Scientist: The target is a HicA family toxin from Methanocalculus, part of a type II toxin-antitoxin system, and the sequence may be only one domain of it. In such systems, a partner antitoxin holds the toxin in check. The binder is a nanobody, and both chains are numbered sequentially from their first residue.
Target sequence: MKLSPVKAEKIIKILEETGFSCIRQKGSHIIMKHPDGRSIVIPDHQGEDLGRGIVRSIIRQAGLTREDFVNMLSK
Starting nanobody: QVQLVESGGGLVQAGGSLRLSCAASGFTVSKVAMAWYRQAPGKEREWVAAITAREGRIKYADSVKGRFTISRDNAKNTVYLQMNSLKPEDTAVYYCYVIVGGEYWGQGTQVTVSA

Co-folded model of the target and the binder:
Amino acid sequence: MKLSPVKAEKIIKILEETGFSCIRQKGSHIIMKHPDGRSIVIPDHQGEDLGRGIVRSIIRQAGLTREDFVNMLSK
Amino acid sequence: QVQLVESGGGLVQAGGSLRLSCAASGFTVSKVAMAWYRQAPGKEREWVAAITAREGRIKYADSVKGRFTISRDNAKNTVYLQMNSLKPEDTAVYYCYVIVGGEYWGQGTQVTVSA
Repeated sequence: MKLSPVKAEKIIKILEETGFSCIRQKGSHIIMKHPDGRSIVIPDHQGEDLGRGIVRSIIRQAGLTREDFVNMLSK
Repeated sequence: QVQLVESGGGLVQAGGSLRLSCAASGFTVSKVAMAWYRQAPGKEREWVAAITAREGRIKYADSVKGRFTISRDNAKNTVYLQMNSLKPEDTAVYYCYVIVGGEYWGQGTQVTVSA
């Protein structure tokens, strides 16, 4: 089982499918909010991949399992 | 221009039902997540229910689960909140909420549930 580094664009798309929307960008950080009140901060460093630790944290905050996330990436 | 207009509020006895409507303009309801919130006098606005884009994944606050149903009619560009088995604790102003490039709230509709 592994989580690979992932570009911010792919993470943002997955989060949008779960109901998050980008509400603003603060420097190199994109802030996404779900209508239920959850917020997630996505580092977006000029196309660099997000590290595994950050990806794991985002998945947890979004309420996704690792398997859900991996399946959504393959689409 | 994004606009949300709630309707369907009113006075109802405990145990009764109401259906709230949120007519949307300036965006397509099937393409974004939307939510209902409510605010009782002297309390903070609280989340009630949410519906996601396209496939319509749905979530409810524990306090309304099993009694309230969120849905949408894409042809009318409208989101609904069916409220059954109403309790006095459900008395509040109900707001429709969307995030579409920014955060937008409707003006609210009053729901009053008498004992």
Where does the nanobody sit?

Colleague: On a mixed surface of the target. Helical residues Glu16, Glu17, Thr18, Asp68 and Met72 lie near strand residues Ser21, Ile23, Lys33, His34, Gly37 and Arg38, with Gly19, Pro35, Asp36 and Leu64 in loops. It offers greasy patches, acids and bases close together.

In the starting model, the nanobody's Ala33 and Ala35 (CDR1) and Tyr97 (CDR3) rest against the target's Pro35, and Ala33 also meets Gly19. Framework Tyr37 hydrogen-bonds to the backbone of Pro35, and Trp47 lies against Asp36. Lys59 (CDR2) forms a salt bridge with Asp36, though it sits near Arg38, which is also positive. In CDR3, Ile99 reaches Ser21, Ile23, Lys33, His34 and Pro35, while Glu103 pairs with Lys33.

Every structure and every binding change here is a computer model's prediction; none was measured in an experiment.

Scientist: The start is the first parent, and each mutation is judged against the parent of the moment. The first step is Arg54 to Ile, in CDR2. What does Arg54 do?

Colleague: It has no lasting contact with the target in the parent. The mutation is predicted to be neutral, so the parent stays. The model doesn't settle on a reliable placement for the variant, so Ile54's contacts can't be read. Probably little changes because the arginine was contributing little.

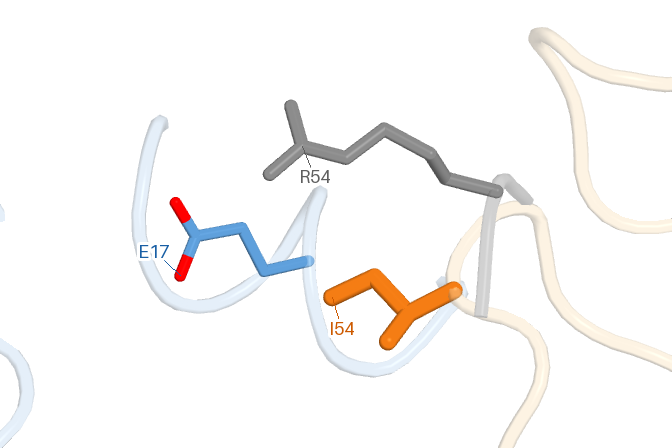
Arg54 to Ile, with the old side chain in gray, the new one in orange and the target's Glu17 in blue. Only one of the repeated predictions is pictured each time, with dashes for its possible hydrogen bonds; the text counts only contacts that most of the models share.

Scientist: Next door is Ala53 to Pro, also in CDR2. Does the alanine touch anything?

Colleague: Nothing consistently. This mutation is predicted to improve binding, and the Pro53 variant becomes the parent. Pro53 makes only light contact with the target's Glu17 and Gly19, too little to account for the gain. Proline stiffens a backbone, so a steadier loop may be part of the reason.

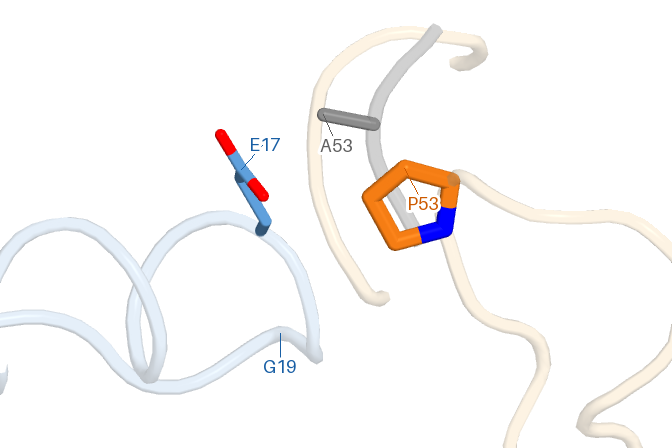
Ala53 to Pro, beside the target's Glu17 and Gly19.

Scientist: Now CDR3, with Glu103 to Ile. That glutamate has the salt bridge to the target's Lys33. What happens without it?

Colleague: The mutation is predicted to be strongly deleterious, and the parent is unchanged. No dependable arrangement emerges for Ile103, so there are no new contacts to describe. The likely problem is that isoleucine has no charge to offer the target's lysine.

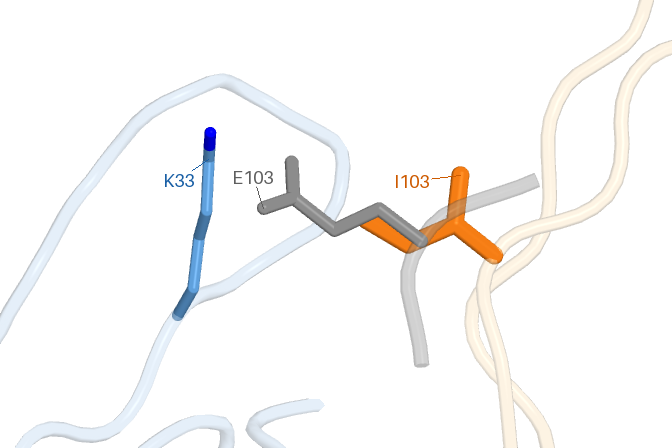
Glu103 to Ile, beside the target's Lys33.

Scientist: The next step is in CDR1: Ala33 to Phe. Alanine is small and lies against the target's Gly19 and Pro35. Could a large aromatic ring do more there?

Colleague: Predicted affinity falls sharply, and the mutation is not kept. The model can't place the Phe33 variant with confidence. A plausible reading is that the ring is too bulky for a spot where alanine already meets the target.

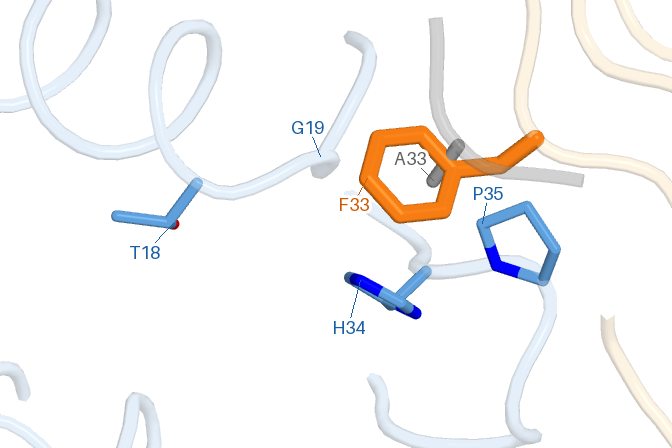
Ala33 to Phe, with the target's Thr18, Gly19, His34 and Pro35.

Scientist: Then Ile99 to Lys, in CDR3. What does the isoleucine hold in this parent?

Colleague: Its side chain lies against the target's Ser21, Lys33 and Pro35, and its backbone hydrogen-bonds to Ser21. Lysine is heavily disfavored by the calculation, so the parent stands. The variant's pose is too uncertain to yield contacts. Presumably a charged side chain is a poor substitute for a greasy one here.

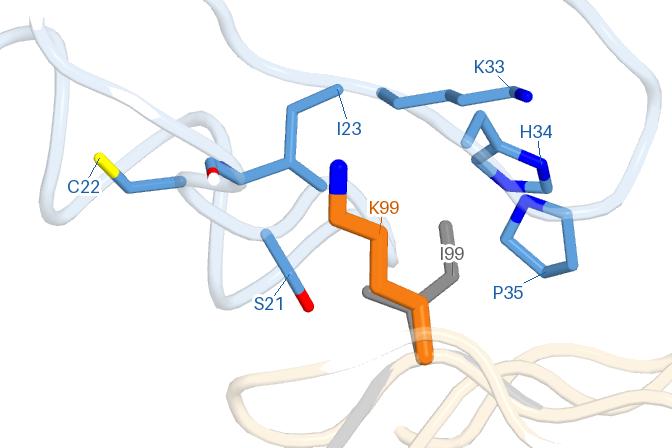
Ile99 to Lys, modelled onto the parent's pose, with the target's Ser21, Cys22, Ile23, Lys33, His34 and Pro35.

Scientist: Back to position 54, this time Arg54 to Thr. Is the arginine still idle?

Colleague: No. In the current parent it forms a salt bridge with the target's Glu17. Even so, the exchange is predicted to be harmless, with no real change in binding, and the parent is retained. Thr54 only grazes Glu17. The salt bridge is apparently worth little overall, perhaps because it is exposed to water.

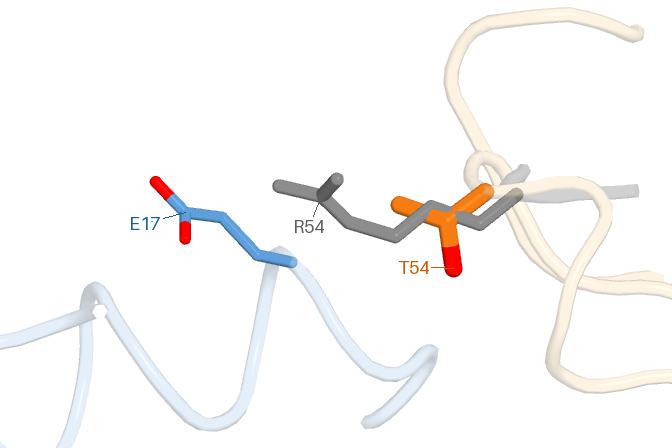
Arg54 to Thr, beside the target's Glu17.

Scientist: Position 99 returns with the opposite charge: Ile99 to Glu. The isoleucine's contacts are as before, with Ser21, Lys33 and Pro35. Might an acid suit the nearby Lys33?

Colleague: The mutation is predicted to impair binding severely, and it is dropped. Again the model commits to no clear pose. Since lysine and glutamate both fail here, the sign of the charge seems to matter less than the loss of a greasy side chain.

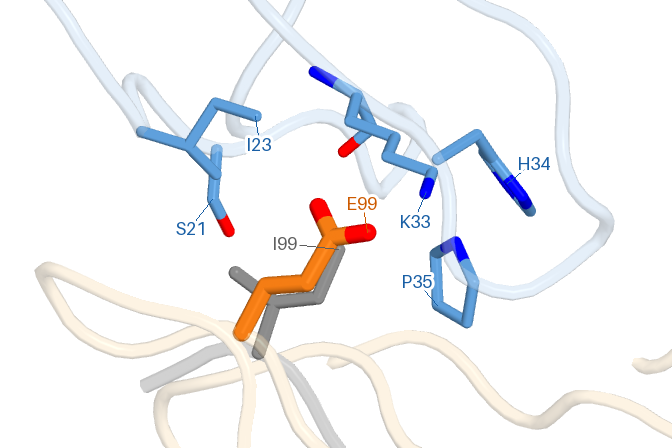
Ile99 to Glu, with the target's Ser21, Ile23, Lys33, His34 and Pro35.

Scientist: Tyr97 to Arg is next, in CDR3. Tyr97 lies against the target's Pro35. How does arginine do?

Colleague: It is predicted to be very harmful, and the parent remains. Arg97 has no trustworthy placement, so its contacts are unknown. One likely cause is the positive charge, which would arrive close to the target's own Lys33.

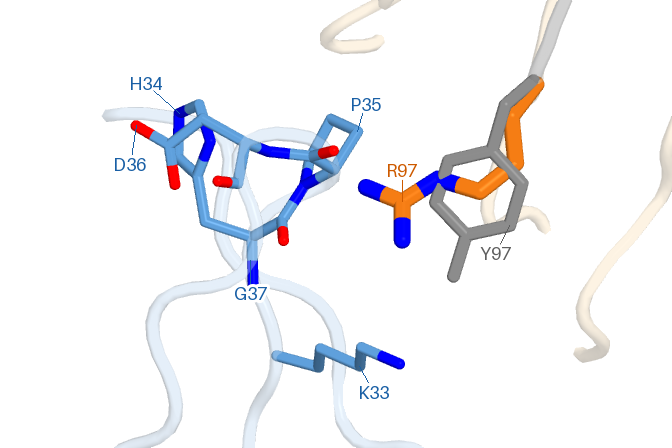
Tyr97 to Arg, modelled onto the parent's pose, with the target's Lys33, His34, Pro35, Asp36 and Gly37.

Scientist: What about Ala50 to His, in CDR2? The alanine only brushes the target's His34 and Asp36.

Colleague: Binding is predicted to stay about level, so the mutation isn't carried forward. His50 does lie more fully against His34 and Asp36, and the nanobody's Glu103 gains contact with Lys33. The contacts don't explain why this brings no benefit.

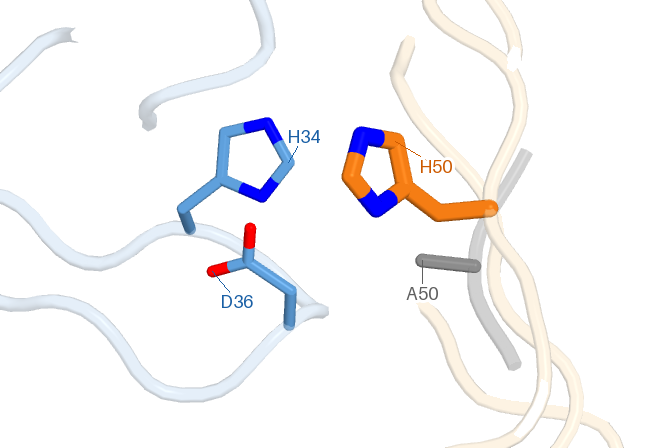
Ala50 to His, beside the target's His34 and Asp36.

Scientist: The next step trims CDR1: Ala35 to Gly. Ala35 sits against the target's Pro35. Does losing a methyl group matter?

Colleague: By the calculation, hardly: the change is neutral and the parent holds. Gly35 touches Pro35 only lightly. Elsewhere, Thr52 gains contact with Gly19, while Arg57 loses a salt bridge with Asp68 and Ile99 loses Pro35. The methyl group is small, so its own share was probably minor.

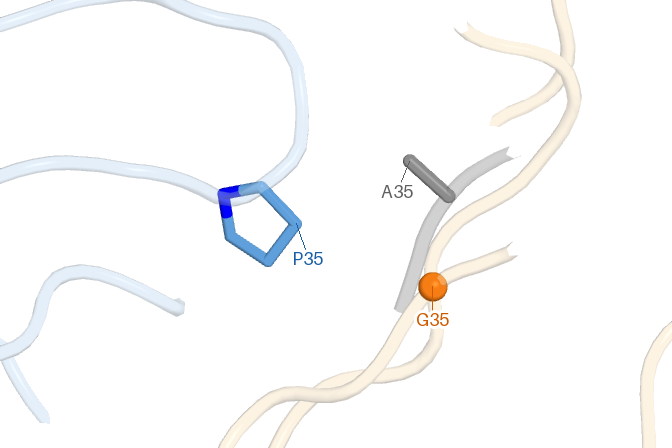
Ala35 to Gly, beside the target's Pro35.

Scientist: Arg57 now changes itself: Arg57 to Phe, in CDR2. In the parent it pairs with the target's Asp68. Is a ring a fair trade for a salt bridge?

Colleague: Here, yes: predicted affinity rises, and the Phe57 variant becomes the parent. Phe57 settles against the target's Thr18, Leu64 and Met72. Arg54 also gains a backbone-to-backbone hydrogen bond with Glu17 and contact with Met72. The likely reason is that an aromatic side chain suits the greasy Leu64 and Met72.

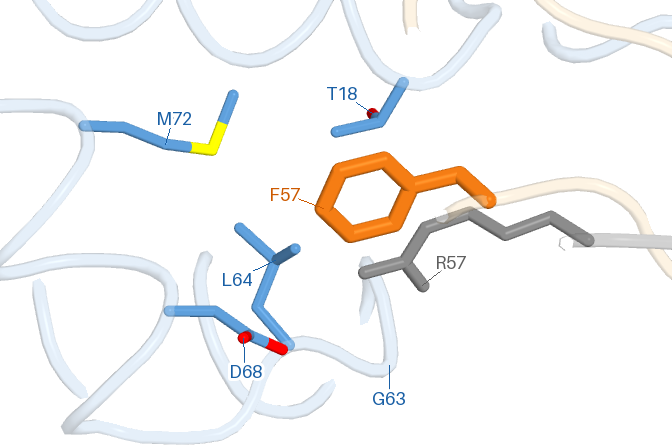
Arg57 to Phe, with the target's Thr18, Gly63, Leu64, Asp68 and Met72.

Scientist: Tyr97 comes up again, as Tyr97 to Ile. It still rests on the target's Pro35. Can an aliphatic side chain stand in?

Colleague: It is predicted to be harmless but no better, so the parent keeps its tyrosine. Ile97 meets Pro35 only lightly, while the backbone of Ile99 picks up a hydrogen bond to Ser21. Unlike arginine, isoleucine is uncharged and greasy, which may be why it is tolerated.

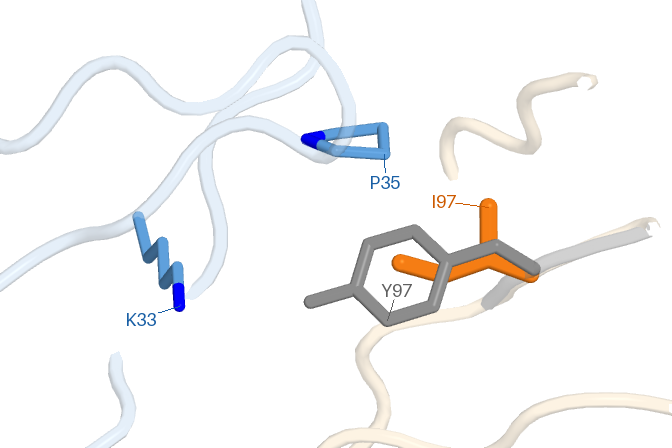
Tyr97 to Ile, beside the target's Lys33 and Pro35.

Scientist: Position 57 gets an acid next: Phe57 to Glu. That gives up the ring on Thr18, Leu64 and Met72. What does the model say?

Colleague: The mutation is predicted to be deleterious, clearly though not drastically, and Phe57 stays in the parent. Glu57 has no lasting contact with the target. Arg54 loses its salt bridge with Glu17, although Ile99 gains a backbone hydrogen bond to Ser21 and contact with His34. Losing the greasy contact at 57 is the simplest explanation.

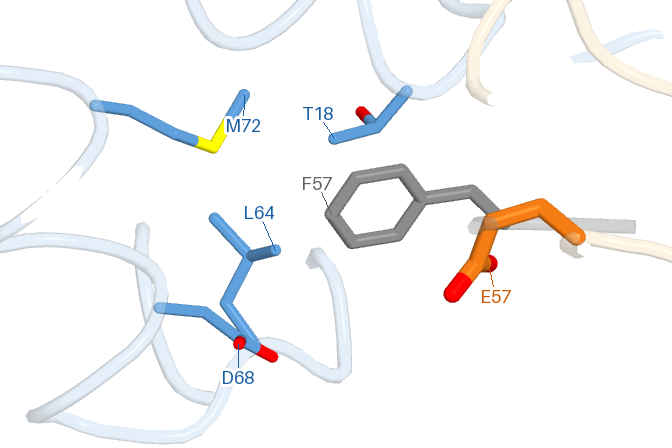
Phe57 to Glu, with the target's Thr18, Leu64, Asp68 and Met72.

Scientist: Now a gentler change at 103: Glu103 to Asp. The glutamate lies against the target's Lys33 and pairs with it. Does a shorter acid still serve?

Colleague: The calculation sees no meaningful difference, so the parent is kept. Asp103 only skims Lys33, and the salt bridge is no longer seen. Keeping a negative charge near the lysine may be enough, even without close pairing.

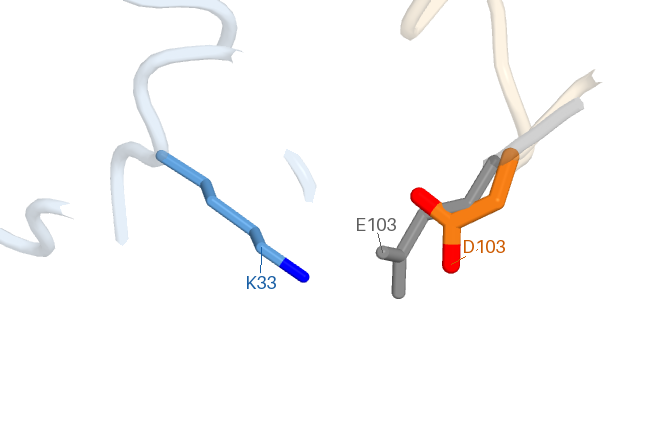
Glu103 to Asp, beside the target's Lys33.

Scientist: Ala33 goes the other way in size: Ala33 to Gly. The alanine still touches the target's Gly19 and Pro35. What does removing its side chain do?

Colleague: It is predicted to improve binding by a large margin, and the Gly33 variant becomes the parent. Gly33 itself touches Gly19 and Pro35 only lightly. Ile99 gains a backbone hydrogen bond to Ser21 and contact with His34 but loses Pro35, and Arg54 loses its salt bridge with Glu17. Less bulk may let the surfaces fit better, in keeping with phenylalanine's failure here, but these mixed contact changes don't fully explain so large a gain.

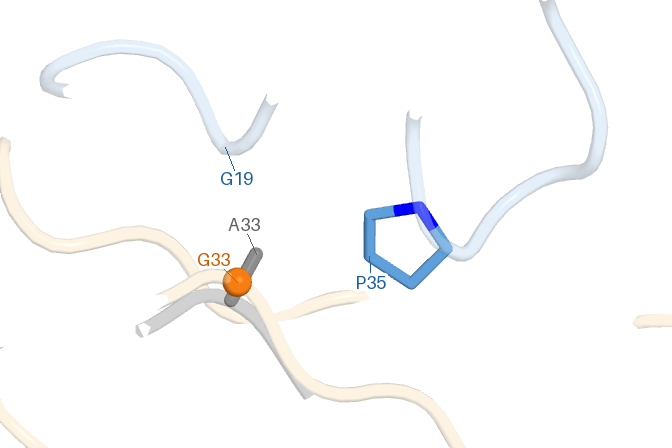
Ala33 to Gly, beside the target's Gly19 and Pro35.

Scientist: Then Glu103 to Lys, which reverses the charge facing the target's Lys33. The glutamate both touches that lysine and pairs with it. How does the swap fare?

Colleague: It is disfavored by the calculation, plainly but less severely than isoleucine was in an earlier parent. The Gly33 variant remains the parent. Lys103 still lies along Lys33, but now like charges face each other, the probable cause of the loss. Ile99 also loses contact with His34, and Arg54 comes near another positive residue, Lys75.

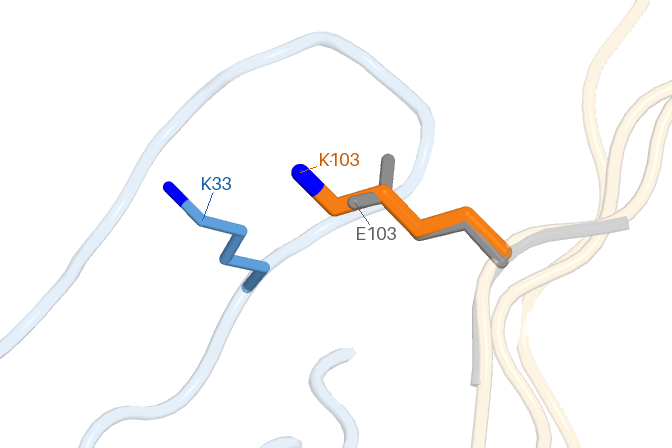
Glu103 to Lys, beside the target's Lys33.

Scientist: So which design stands at the end?

Colleague: The last parent, which carries Ala53 to Pro, Arg57 to Phe and Ala33 to Gly. Its predicted affinity is far above the start's, and the model is confident of the interface.
Final nanobody: QVQLVESGGGLVQAGGSLRLSCAASGFTVSKVGMAWYRQAPGKEREWVAAITPREGFIKYADSVKGRFTISRDNAKNTVYLQMNSLKPEDTAVYYCYVIVGGEYWGQGTQVTVSA

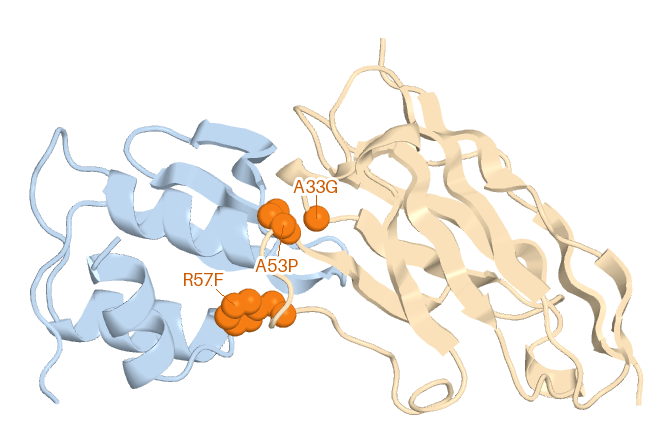
The whole final complex, with the target in pale blue, the nanobody in pale orange and the side chains that differ from the start as orange spheres.

Scientist: What, then, does this target want from a binder?

Colleague: The predictions favor a greasy residue at 99, where the isoleucine lies over Ser21, Ile23, Lys33 and His34; either charge there is very costly. At 57 they favor an aromatic ring against Thr18, Leu64 and Met72, over both arginine and glutamate. At 103 they favor an acid facing Lys33: aspartate does as well as glutamate, while isoleucine and lysine both lose.

Position 33 favors the smallest residue, with glycine ahead of alanine and phenylalanine far behind. Position 97, against Pro35, accepts tyrosine or isoleucine but not arginine. Proline helps at 53, for reasons the contacts leave open.

Other positions are forgiving. Arg54 can become isoleucine or threonine, Ala35 can become glycine and Ala50 can become histidine with little predicted effect, though the 54 and 35 swaps were tried before Phe57 and Gly33 were in place. Tyr37 on Pro35, and Trp47 and Lys59 on Asp36, hold their contacts in the final model, but no mutation tests them.

In short, the predictions favor greasy contacts at 57 and 99, an acid near Lys33 and very little bulk at 33. They advise against charge at 99, arginine at 97 and a positive residue at 103. They also show that adding a contact, as His50 does, need not add predicted affinity.